A methionine at the end of a helix, flanked by a serine and an asparagine, marks the middle of the site explored here. It belongs to a DUF211 domain-containing protein from Candidatus Lokiarchaeota, shown as a sequence that may be just one domain of that protein. The binder is a nanobody of 118 residues, numbered sequentially rather than by an antibody convention. All structures and effects described here are predictions, and none has been checked by experiment.

Target sequence: MIRRLVLDILKPFDPEINIVATELINRCKNSNDVSVNITVYEVDKLTTTCKVIIEGTHLDYDEIQEILISMNCVIHSLDQVVAGSKLVEDIDTPLD

Starting nanobody: QVQLVESGGGLVQPGGSLRLSCVASGFTFSKYAMNWFRQAPGKEREFVAGVTAGDGTPYYADSVKGRFTVSRDDAKNTVYLQMNSLKPEDTGVYYCKRVDVERERELWGQGTQVTVSS

Modelled complex:
């Protein structure tokens, strides 16, 4: 079972990240168990780059990809996956 | 060749309803999320509502939630905006937009005027 996904995505200018986060929460099968953090870390004249952190107990990566693609986001990279019955801390403990 | 054409705008009293249509041509419509924007005189365009590609899930700005309904019909290459309980502050030119991750690849329609006044 997947408990955390960390994605680096390209996002269209609209809708804003609050709507994207809300759609991820509302459209996941176990929406009451899903938490989403979206951080914009780069905006240039053509694109917006975001870090998306999704946590839950039974995350479905294919479902999350479909939601993002349906909003015309592009997944640049899958940076972290946490799987199993309990969380495993990242050894590079990023605090930014 | 590639274009979006809005229609259905007009003059309506407060509390009234209008249904806007936006017909797409020249591209694979079903692959794109579609957004509605509006622009009041002297103001910047603002997001109103949108609908995802594929399953057609609607999403809304807070100012219109519960009053407006967005939908799409991929067989007709058309996105709709049903506007109910219209207020004077809804007055403006309404545009549909084909969403794209790259700003230069976004596609806008010409707009349709909506005027809400007594």
């Amino acid at each position: 079972m997947i408990r955390r996904l960390v994605l680096d995505i390209l996002k269209p200018f609209d809708p804003e990240i609050n709507i994207v986060a809300t759609e991820l929460i509302n459209r996941c099968k176990n929406s009451n168990d899903v938490s989403v953090n979206i951080t914009v870390y780069e905006v240039d004249k053509l694109t917006t780059t975001c870090k998306v952190i999704i946590e839950g107990t039974h995350l479905d990566y294919d479902e999350i990809q479909e939601i993002l693609i349906s909003m015309n986001c592009v997944i640049h990279s899958l940076d972290q996956v946490v799987a199993g019955s309990k969380l495993v801390e990242d050894i590079d403990t990023p605090l930014d | 060749q590639v274009q979006l054409v809005e229609s259905g705008g007009g003059l309506v009293q407060p509390g009234g309803s209008l249904r806007l249509s936006c017909v797409a041509s020249g591209f694979t419509f079903s692959k794109y999320a579609m957004n509605w924007f509006r622009q009041a005189p002297g103001k910047e365009r603002e997001f109103v509502a949108g609908v995802t590609a594929g399953d057609g899930t609607p999403y809304y700005a807070d100012s219109v939630k519960g009053r407006f309904t967005v939908s799409r019909d991929d067989a007709k290459n058309t996105v709709y905006l049903q506007m109910n309980s219209l207020k004077p502050e809804d007055t403006g030119v309404y545009y549909c937009k084909r969403v794209d991750v790259e700003r230069e690849r976004e596609l806008w329609g010409q707009g349709t005027q909506v005027t809400v006044s007594s």

In the starting model, the nanobody's CDR1 hydrogen-bonds to the target's Asn72. CDR2 lies against target helices at Ile19, Glu23, Arg27, Ser70 and Met71, while CDR3 reaches the strands and loops around Pro12, Leu46 and Val74. Salt bridges join binder Asp55 to target Arg27 and binder Lys97 to target Asp14. Every substitution is in the nanobody, and each variant is built on the running best and compared with it.

Thr57Ala, in CDR2, is predicted to be beneficial. The threonine packs against the target's Arg27, and the alanine does the same without the hydroxyl or the branch. The contacts therefore leave the gain unexplained, although they suggest that a methyl group is enough here. This variant becomes the running best.

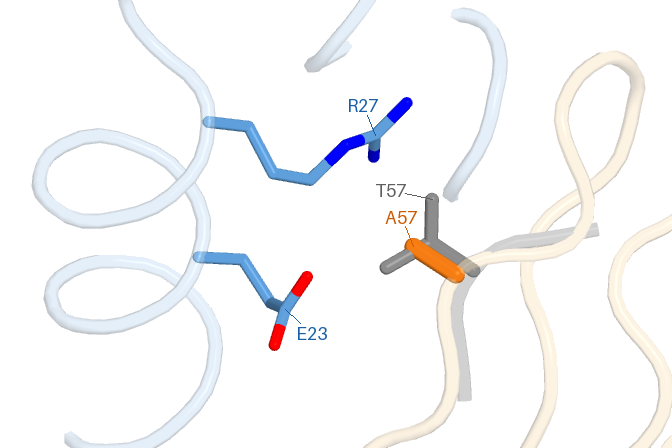
Thr57Ala beside target Glu23 and Arg27, with the old side chain in gray, the new one in orange and target residues in blue. Dashes in these pictures mark polar contacts in a single prediction; only those that persist from model to model count as bonds in the text.

Combining Thr52Pro and Pro58Leu in CDR2 with Arg103Asp in CDR3 is predicted to be strongly deleterious. Beforehand, Thr52 rests on target Ser70, Pro58 grazes Glu23, and Arg103 lies against Phe13 and Leu46, sharing a backbone hydrogen bond with the latter. The variant has no reliable docked position. Adding or removing a proline can reshape a loop, and aspartate is far shorter than arginine and opposite in charge, so any of the three could be responsible.

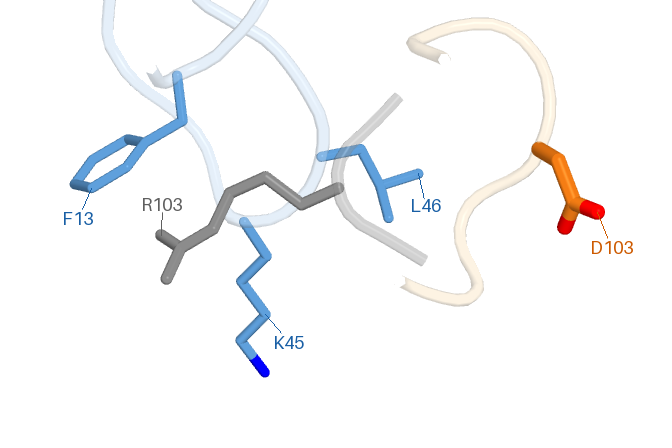
Arg103Asp near target Phe13, Lys45 and Leu46, with the variant superimposed on the earlier design's pose.

For Lys31Glu in CDR1 together with Val99Phe in CDR3, the predicted effect is strongly deleterious. Position 31 trades its backbone hydrogen bond to target Asn72 for a glancing contact. Val99 sat on Pro12 and Asn72, whereas the phenylalanine spreads over Pro12, Leu46 and Thr47 and bonds to Asn72 through its backbone. The nanobody shifts, pulling Val101 off target Lys11 and costing Arg103 both its Phe13 contact and its bond to Leu46. Both substitutions are dropped.

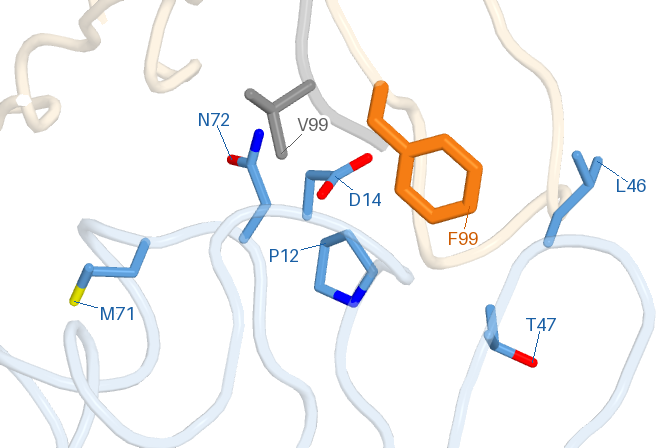
Val99Phe among target Pro12, Asp14, Leu46, Thr47, Met71 and Asn72.

On its own, Val99Phe is predicted to be deleterious. The ring again covers target Pro12, Leu46 and Thr47, and neighbouring CDR3 residues pick up some packing. However, Lys97 loses its salt bridge to Asp14, Lys31 its bond to Asn72 and Val101 its contact with Lys11. In this setting the larger side chain seems to displace more than it adds, so valine stays. The penalty is milder than before, suggesting that Lys31Glu added harm of its own.

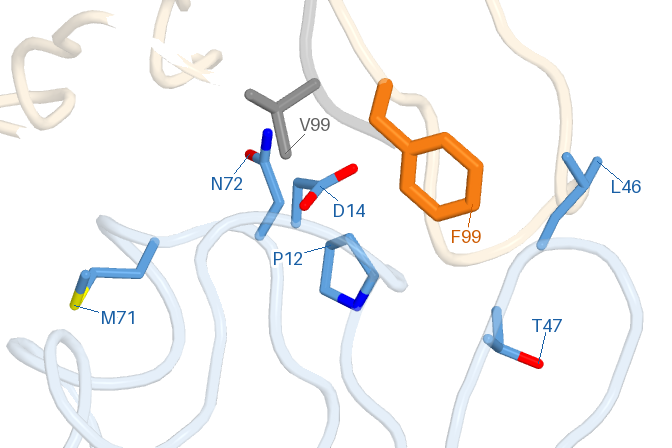
Val99Phe as a single substitution, with target Pro12, Leu46, Thr47 and Asn72 among the residues drawn.

Lys97Arg, at the base of CDR3, is predicted to be strongly deleterious. The lysine pairs with target Asp14, and arginine could in principle do likewise, yet the model no longer places the nanobody with confidence. The broad, flat guanidinium group may not fit where the lysine's compact amine does.

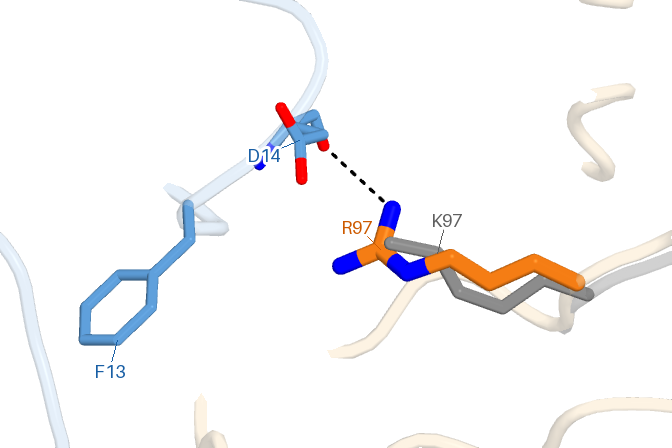
Lys97Arg next to target Phe13 and Asp14.

A strongly deleterious effect is predicted for Ala33Thr in CDR1. The alanine's backbone hydrogen-bonds to target Asn72, right beside Met71, and with threonine no dependable complex emerges. A backbone bond needs the two chains to come close, and a side chain that branches at its first carbon probably holds them apart.

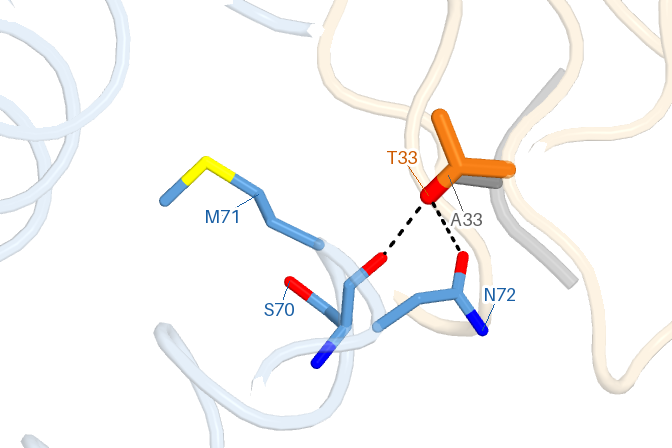
Ala33Thr facing target Ser70, Met71 and Asn72.

Glu104Gln, in CDR3, is predicted to be strongly deleterious. The glutamate packs against target Leu46, and glutamine offers almost the same shape without the charge, but the binding mode becomes uncertain. That packing contact does not account for the result. The charge may help to organise the loop or attract the target from a distance.

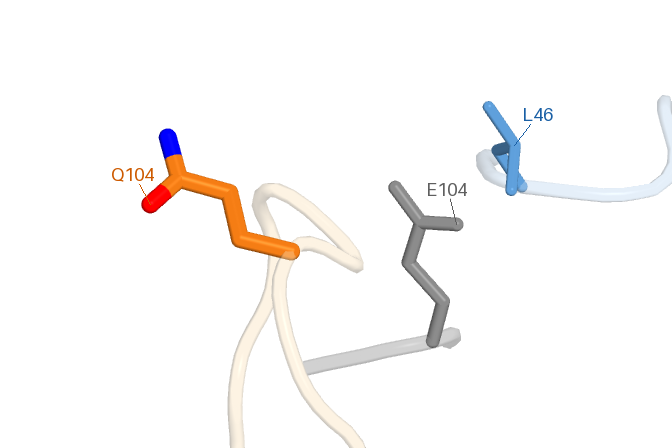
Glu104Gln near target Leu46, with the variant overlaid on the earlier design's pose.

The CDR2 pair Asp55Tyr and Gly56Ser is predicted to be strongly deleterious. Asp55 forms the salt bridge with target Arg27, while Gly56 has no lasting contact, and the variant does not settle into a trustworthy position. Losing the charge pair with nothing to compensate is a plausible cause in this background, though the two effects cannot be separated. The running best still carries only Thr57Ala.

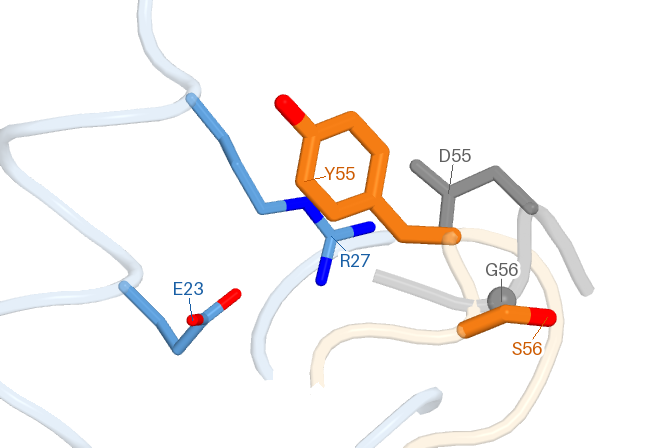
Asp55Tyr and Gly56Ser alongside target Glu23 and Arg27.

Together, Ala53Gly, Asp55Tyr and Val99Phe are predicted to be strongly beneficial. Gly53 gives up the alanine's packing on target Ser70 but keeps the backbone hydrogen bond to it. Tyr55 replaces the salt bridge by lying against Arg27, a common arrangement for an aromatic ring and an arginine. Phe99 extends from Pro12 onto Leu46 and Thr47, a patch offering nonpolar surface to the ring.

The nanobody also reseats itself. Tyr32 meets target Ile69, Ala33 gains a backbone bond to Ser70, and framework Phe47 moves from Ile19 to Asp14, while Phe37 leaves Asp14 and Lys31 lets go of Asn72. Both aromatic substitutions appeared earlier in poorer variants, so their value evidently depends on context. Removing the methyl at 53 may allow a position that accommodates them, but no variant tests this alone. All three enter the running best.

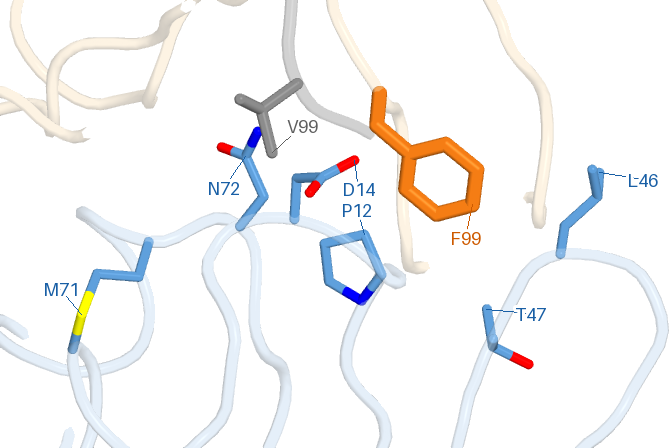
Val99Phe in the triple variant, surrounded by target Pro12, Asp14, Leu46, Thr47, Met71 and Asn72.

Val101Pro with Glu104Asp, both in CDR3, is predicted to be deleterious. Val101 now lies across target Leu10, Asn72, Cys73 and Val74, of which proline retains only Asn72 and Val74. Glu104 reaches Leu10 and Thr47, whereas the shorter aspartate merely brushes Leu46 and Thr47. Tyr32 gains a contact with Asn72, but Glu102 loses one with Val74. Both replacements reduce the loop's coverage, and either may contribute to the loss.

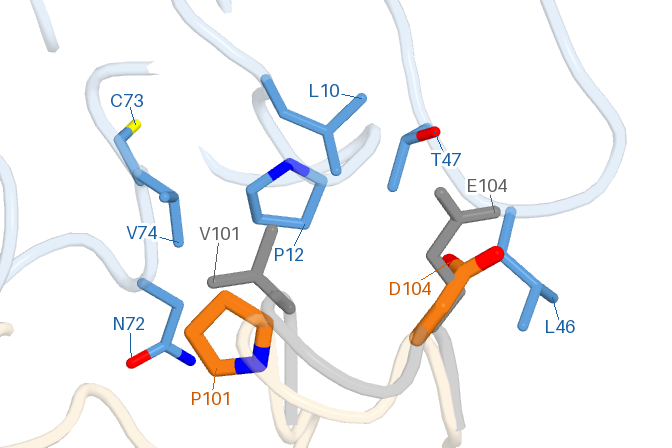
Val101Pro and Glu104Asp against target Leu10, Pro12, Leu46, Thr47, Asn72, Cys73 and Val74.

Pairing Gly56Ser with Val101Ile is predicted to be beneficial. Like the glycine, Ser56 makes no persistent contact with the target. Ile101 keeps the valine's partners and adds Lys11, although Glu102 comes off Val74 and Glu104 off Thr47. An extra carbon filling out this largely nonpolar surface is the more visible explanation, but the serine could also help by restraining CDR2. Both substitutions join the running best.

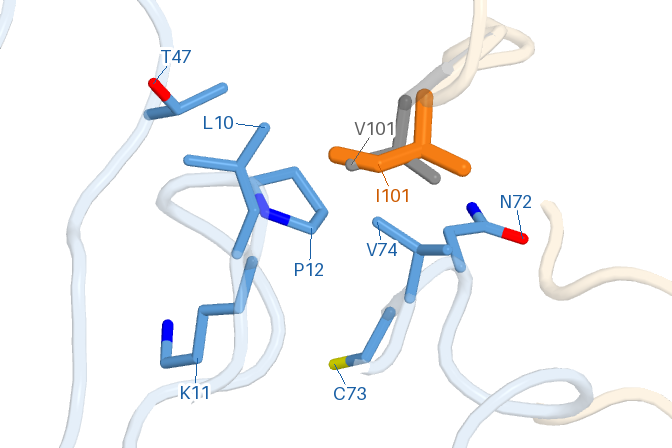
Val101Ile with target Leu10, Lys11, Pro12, Thr47, Asn72, Cys73 and Val74.

The combination of Tyr55Asp, Phe99Val and Ile101Val, which restores three starting residues, is predicted to be strongly deleterious. Asp55 regains its salt bridge with target Arg27, but Val99 touches only Pro12, and Val101 exchanges Asn72 and Cys73 for Pro12. The nanobody slides toward its original position, recovering contacts through Phe37, Phe47 and Thr52. Meanwhile, Tyr32 leaves Ile69, and Ala33 loses its hold on Ser70 and Met71. Gly53 is still present, so it is apparently not enough to sustain the newer arrangement without the larger side chains.

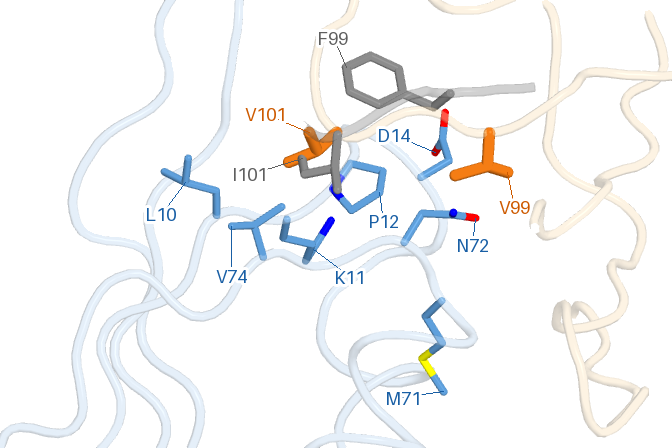
Ile101Val and Phe99Val near target Leu10, Lys11, Pro12, Asp14, Met71, Asn72 and Val74.

Ala33Ser is predicted to be strongly deleterious. In the running best, the alanine packs on target Met71 while its backbone bonds to Ser70 and Asn72. Serine is left with a hydrogen bond to the Ser70 backbone, and Tyr32 and Ile101 lose their contacts with Ile69 and Cys73, respectively. As with threonine, the added polar bulk seems ill suited to a tight spot against a methionine.

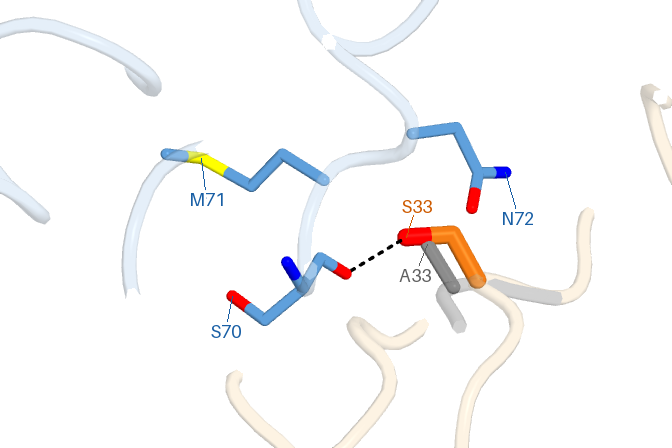
Ala33Ser beside target Ser70, Met71 and Asn72.

With Ala33Thr and Gly53Asn, the prediction is strongly deleterious. Both original residues bond to target Ser70 through their backbones, and once they are enlarged the model finds no convincing placement. Crowding at the end of the target's helix is a likely reason. Since Thr33 was already damaging in an earlier background, this says little about Asn53 itself.

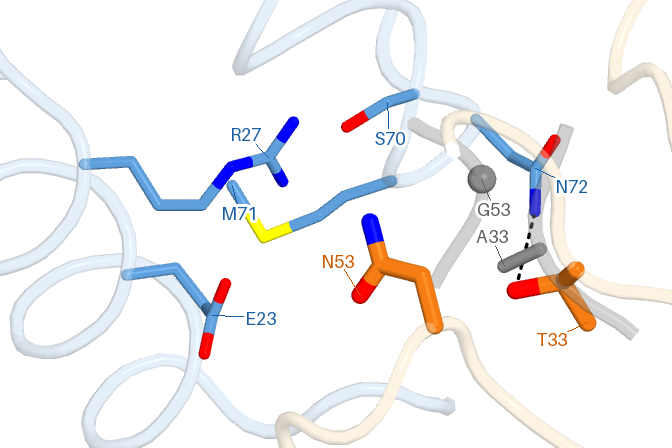
Ala33Thr and Gly53Asn with target Glu23, Arg27, Ser70, Met71 and Asn72.

Phe99Trp is predicted to be strongly deleterious. Tryptophan covers the same target residues as phenylalanine, namely Pro12, Leu46 and Thr47. The damage appears nearby, where Ile101 loses Lys11, Asn72 and Cys73. The larger ring system probably props CDR3 away from the surface, so phenylalanine is retained.

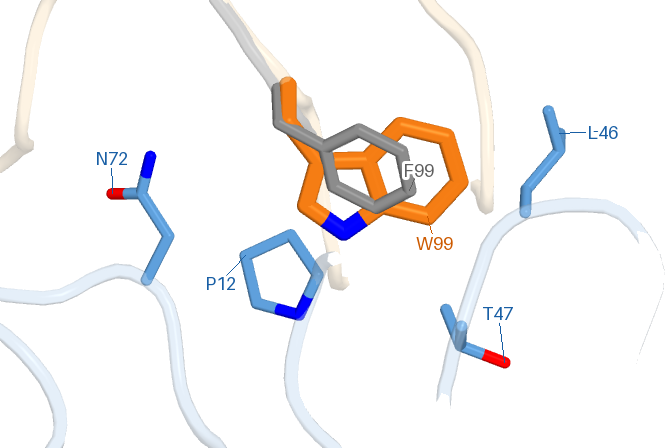
Phe99Trp among target Pro12, Leu46, Thr47 and Asn72.

Introducing Lys31Ala, Ala33Gly and Gly53Lys at once is predicted to be strongly deleterious, and the docking becomes unreliable. Lys31 only skims target Glu66, Ile69 and Ser70, so it has little direct contact to lose. Glycine at 33 removes the methyl that rests on Met71, and lysine at 53 puts a long charged chain where the backbone meets Ser70. These two are the likelier causes, though neither is isolated.

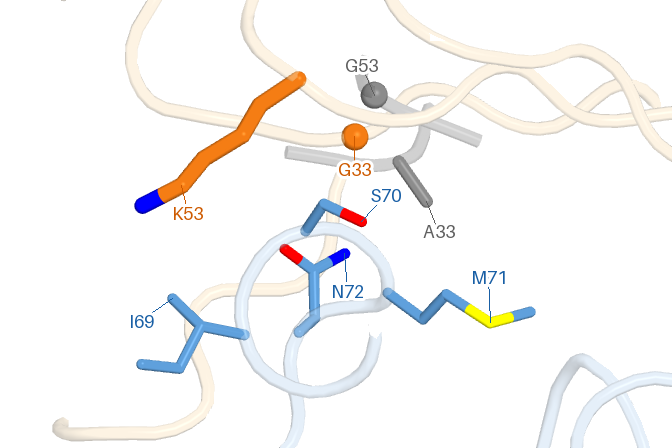
Ala33Gly and Gly53Lys opposite target Ile69, Ser70, Met71 and Asn72.

Ala57Ile plus Phe99Leu is predicted to be strongly deleterious. Position 57, which now rests on target Glu23, finds no new partner as isoleucine. Leu99 holds Pro12 and Leu46 but falls short of Thr47. Ile101 exchanges Cys73 for Thr47, Glu104 leaves Leu10, and Tyr32 gains Asn72. Leucine may underfill the ring's space, or a branched residue at 57 may be unwelcome, as the gain from removing threonine also suggests.

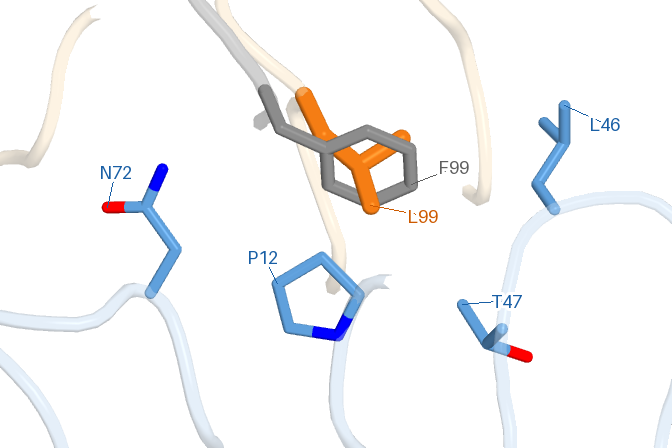
Phe99Leu with target Pro12, Leu46, Thr47 and Asn72.

Tyr55Trp is predicted to be neutral. Tryptophan keeps the packing on target Arg27 and also reaches Ile67 and Ser70, without a net gain. The position seems to accept either aromatic ring, and tyrosine stays in the running best.

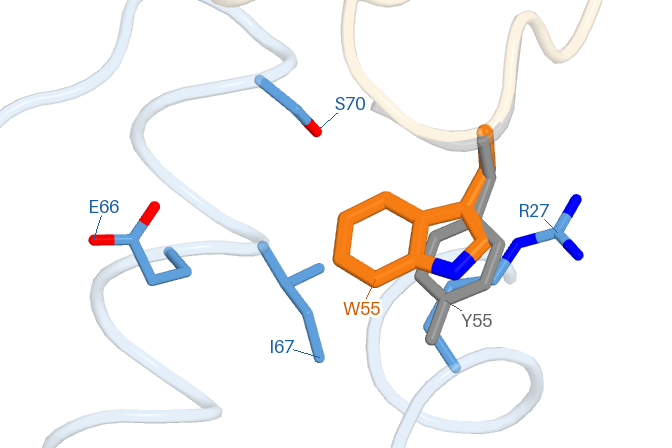
Tyr55Trp near target Arg27, Glu66, Ile67 and Ser70.

The best design overall carries Ala53Gly, Asp55Tyr, Gly56Ser, Thr57Ala, Val99Phe and Val101Ile. It is predicted to be a large improvement on the starting nanobody, and its interface is modelled with confidence.

Final sequence: QVQLVESGGGLVQPGGSLRLSCVASGFTFSKYAMNWFRQAPGKEREFVAGVTGGYSAPYYADSVKGRFTVSRDDAKNTVYLQMNSLKPEDTGVYYCKRFDIERERELWGQGTQVTVSS

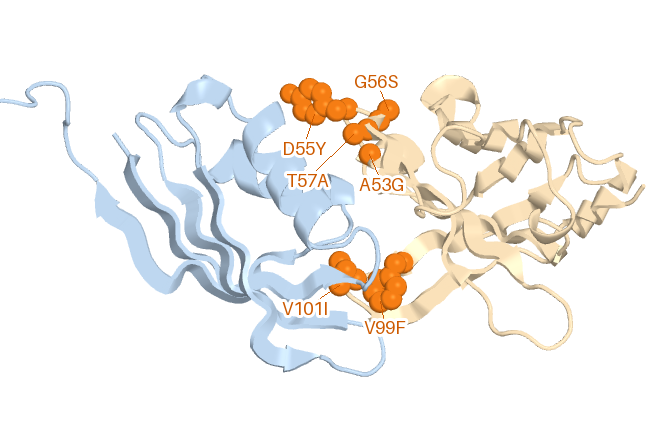
The final complex, with the target in pale blue, the nanobody in pale orange and the side chains that differ from the start as orange spheres.

The predictions favor a binder that brings its backbone close to the target's Ser70, Met71 and Asn72. That calls for small residues, with alanine at binder position 33 and glycine at 53, flanked by Tyr32 on Ile69 and Thr52 on Met71. Along the neighbouring helix, the preference is for an aromatic ring at 55 against Arg27 and a small side chain at 57 against Glu23, with Tyr59 covering Pro15 and Ile19. In CDR3, the models favor phenylalanine at 99 over Pro12, Leu46 and Thr47, and isoleucine at 101 across Leu10, Lys11 and Asn72 to Val74, with glutamate kept at 104.

The predictions argue against serine or threonine at 33, tryptophan at 99 and, at least in the earlier pose, arginine at 97 or glutamine at 104. Larger residues at 53, leucine at 99 and proline at 101 are also suspect, though each was tried only alongside other changes. Above all, Gly53, Tyr55 and Phe99 are favored as a set, since the same phenylalanine is predicted to be deleterious when introduced alone.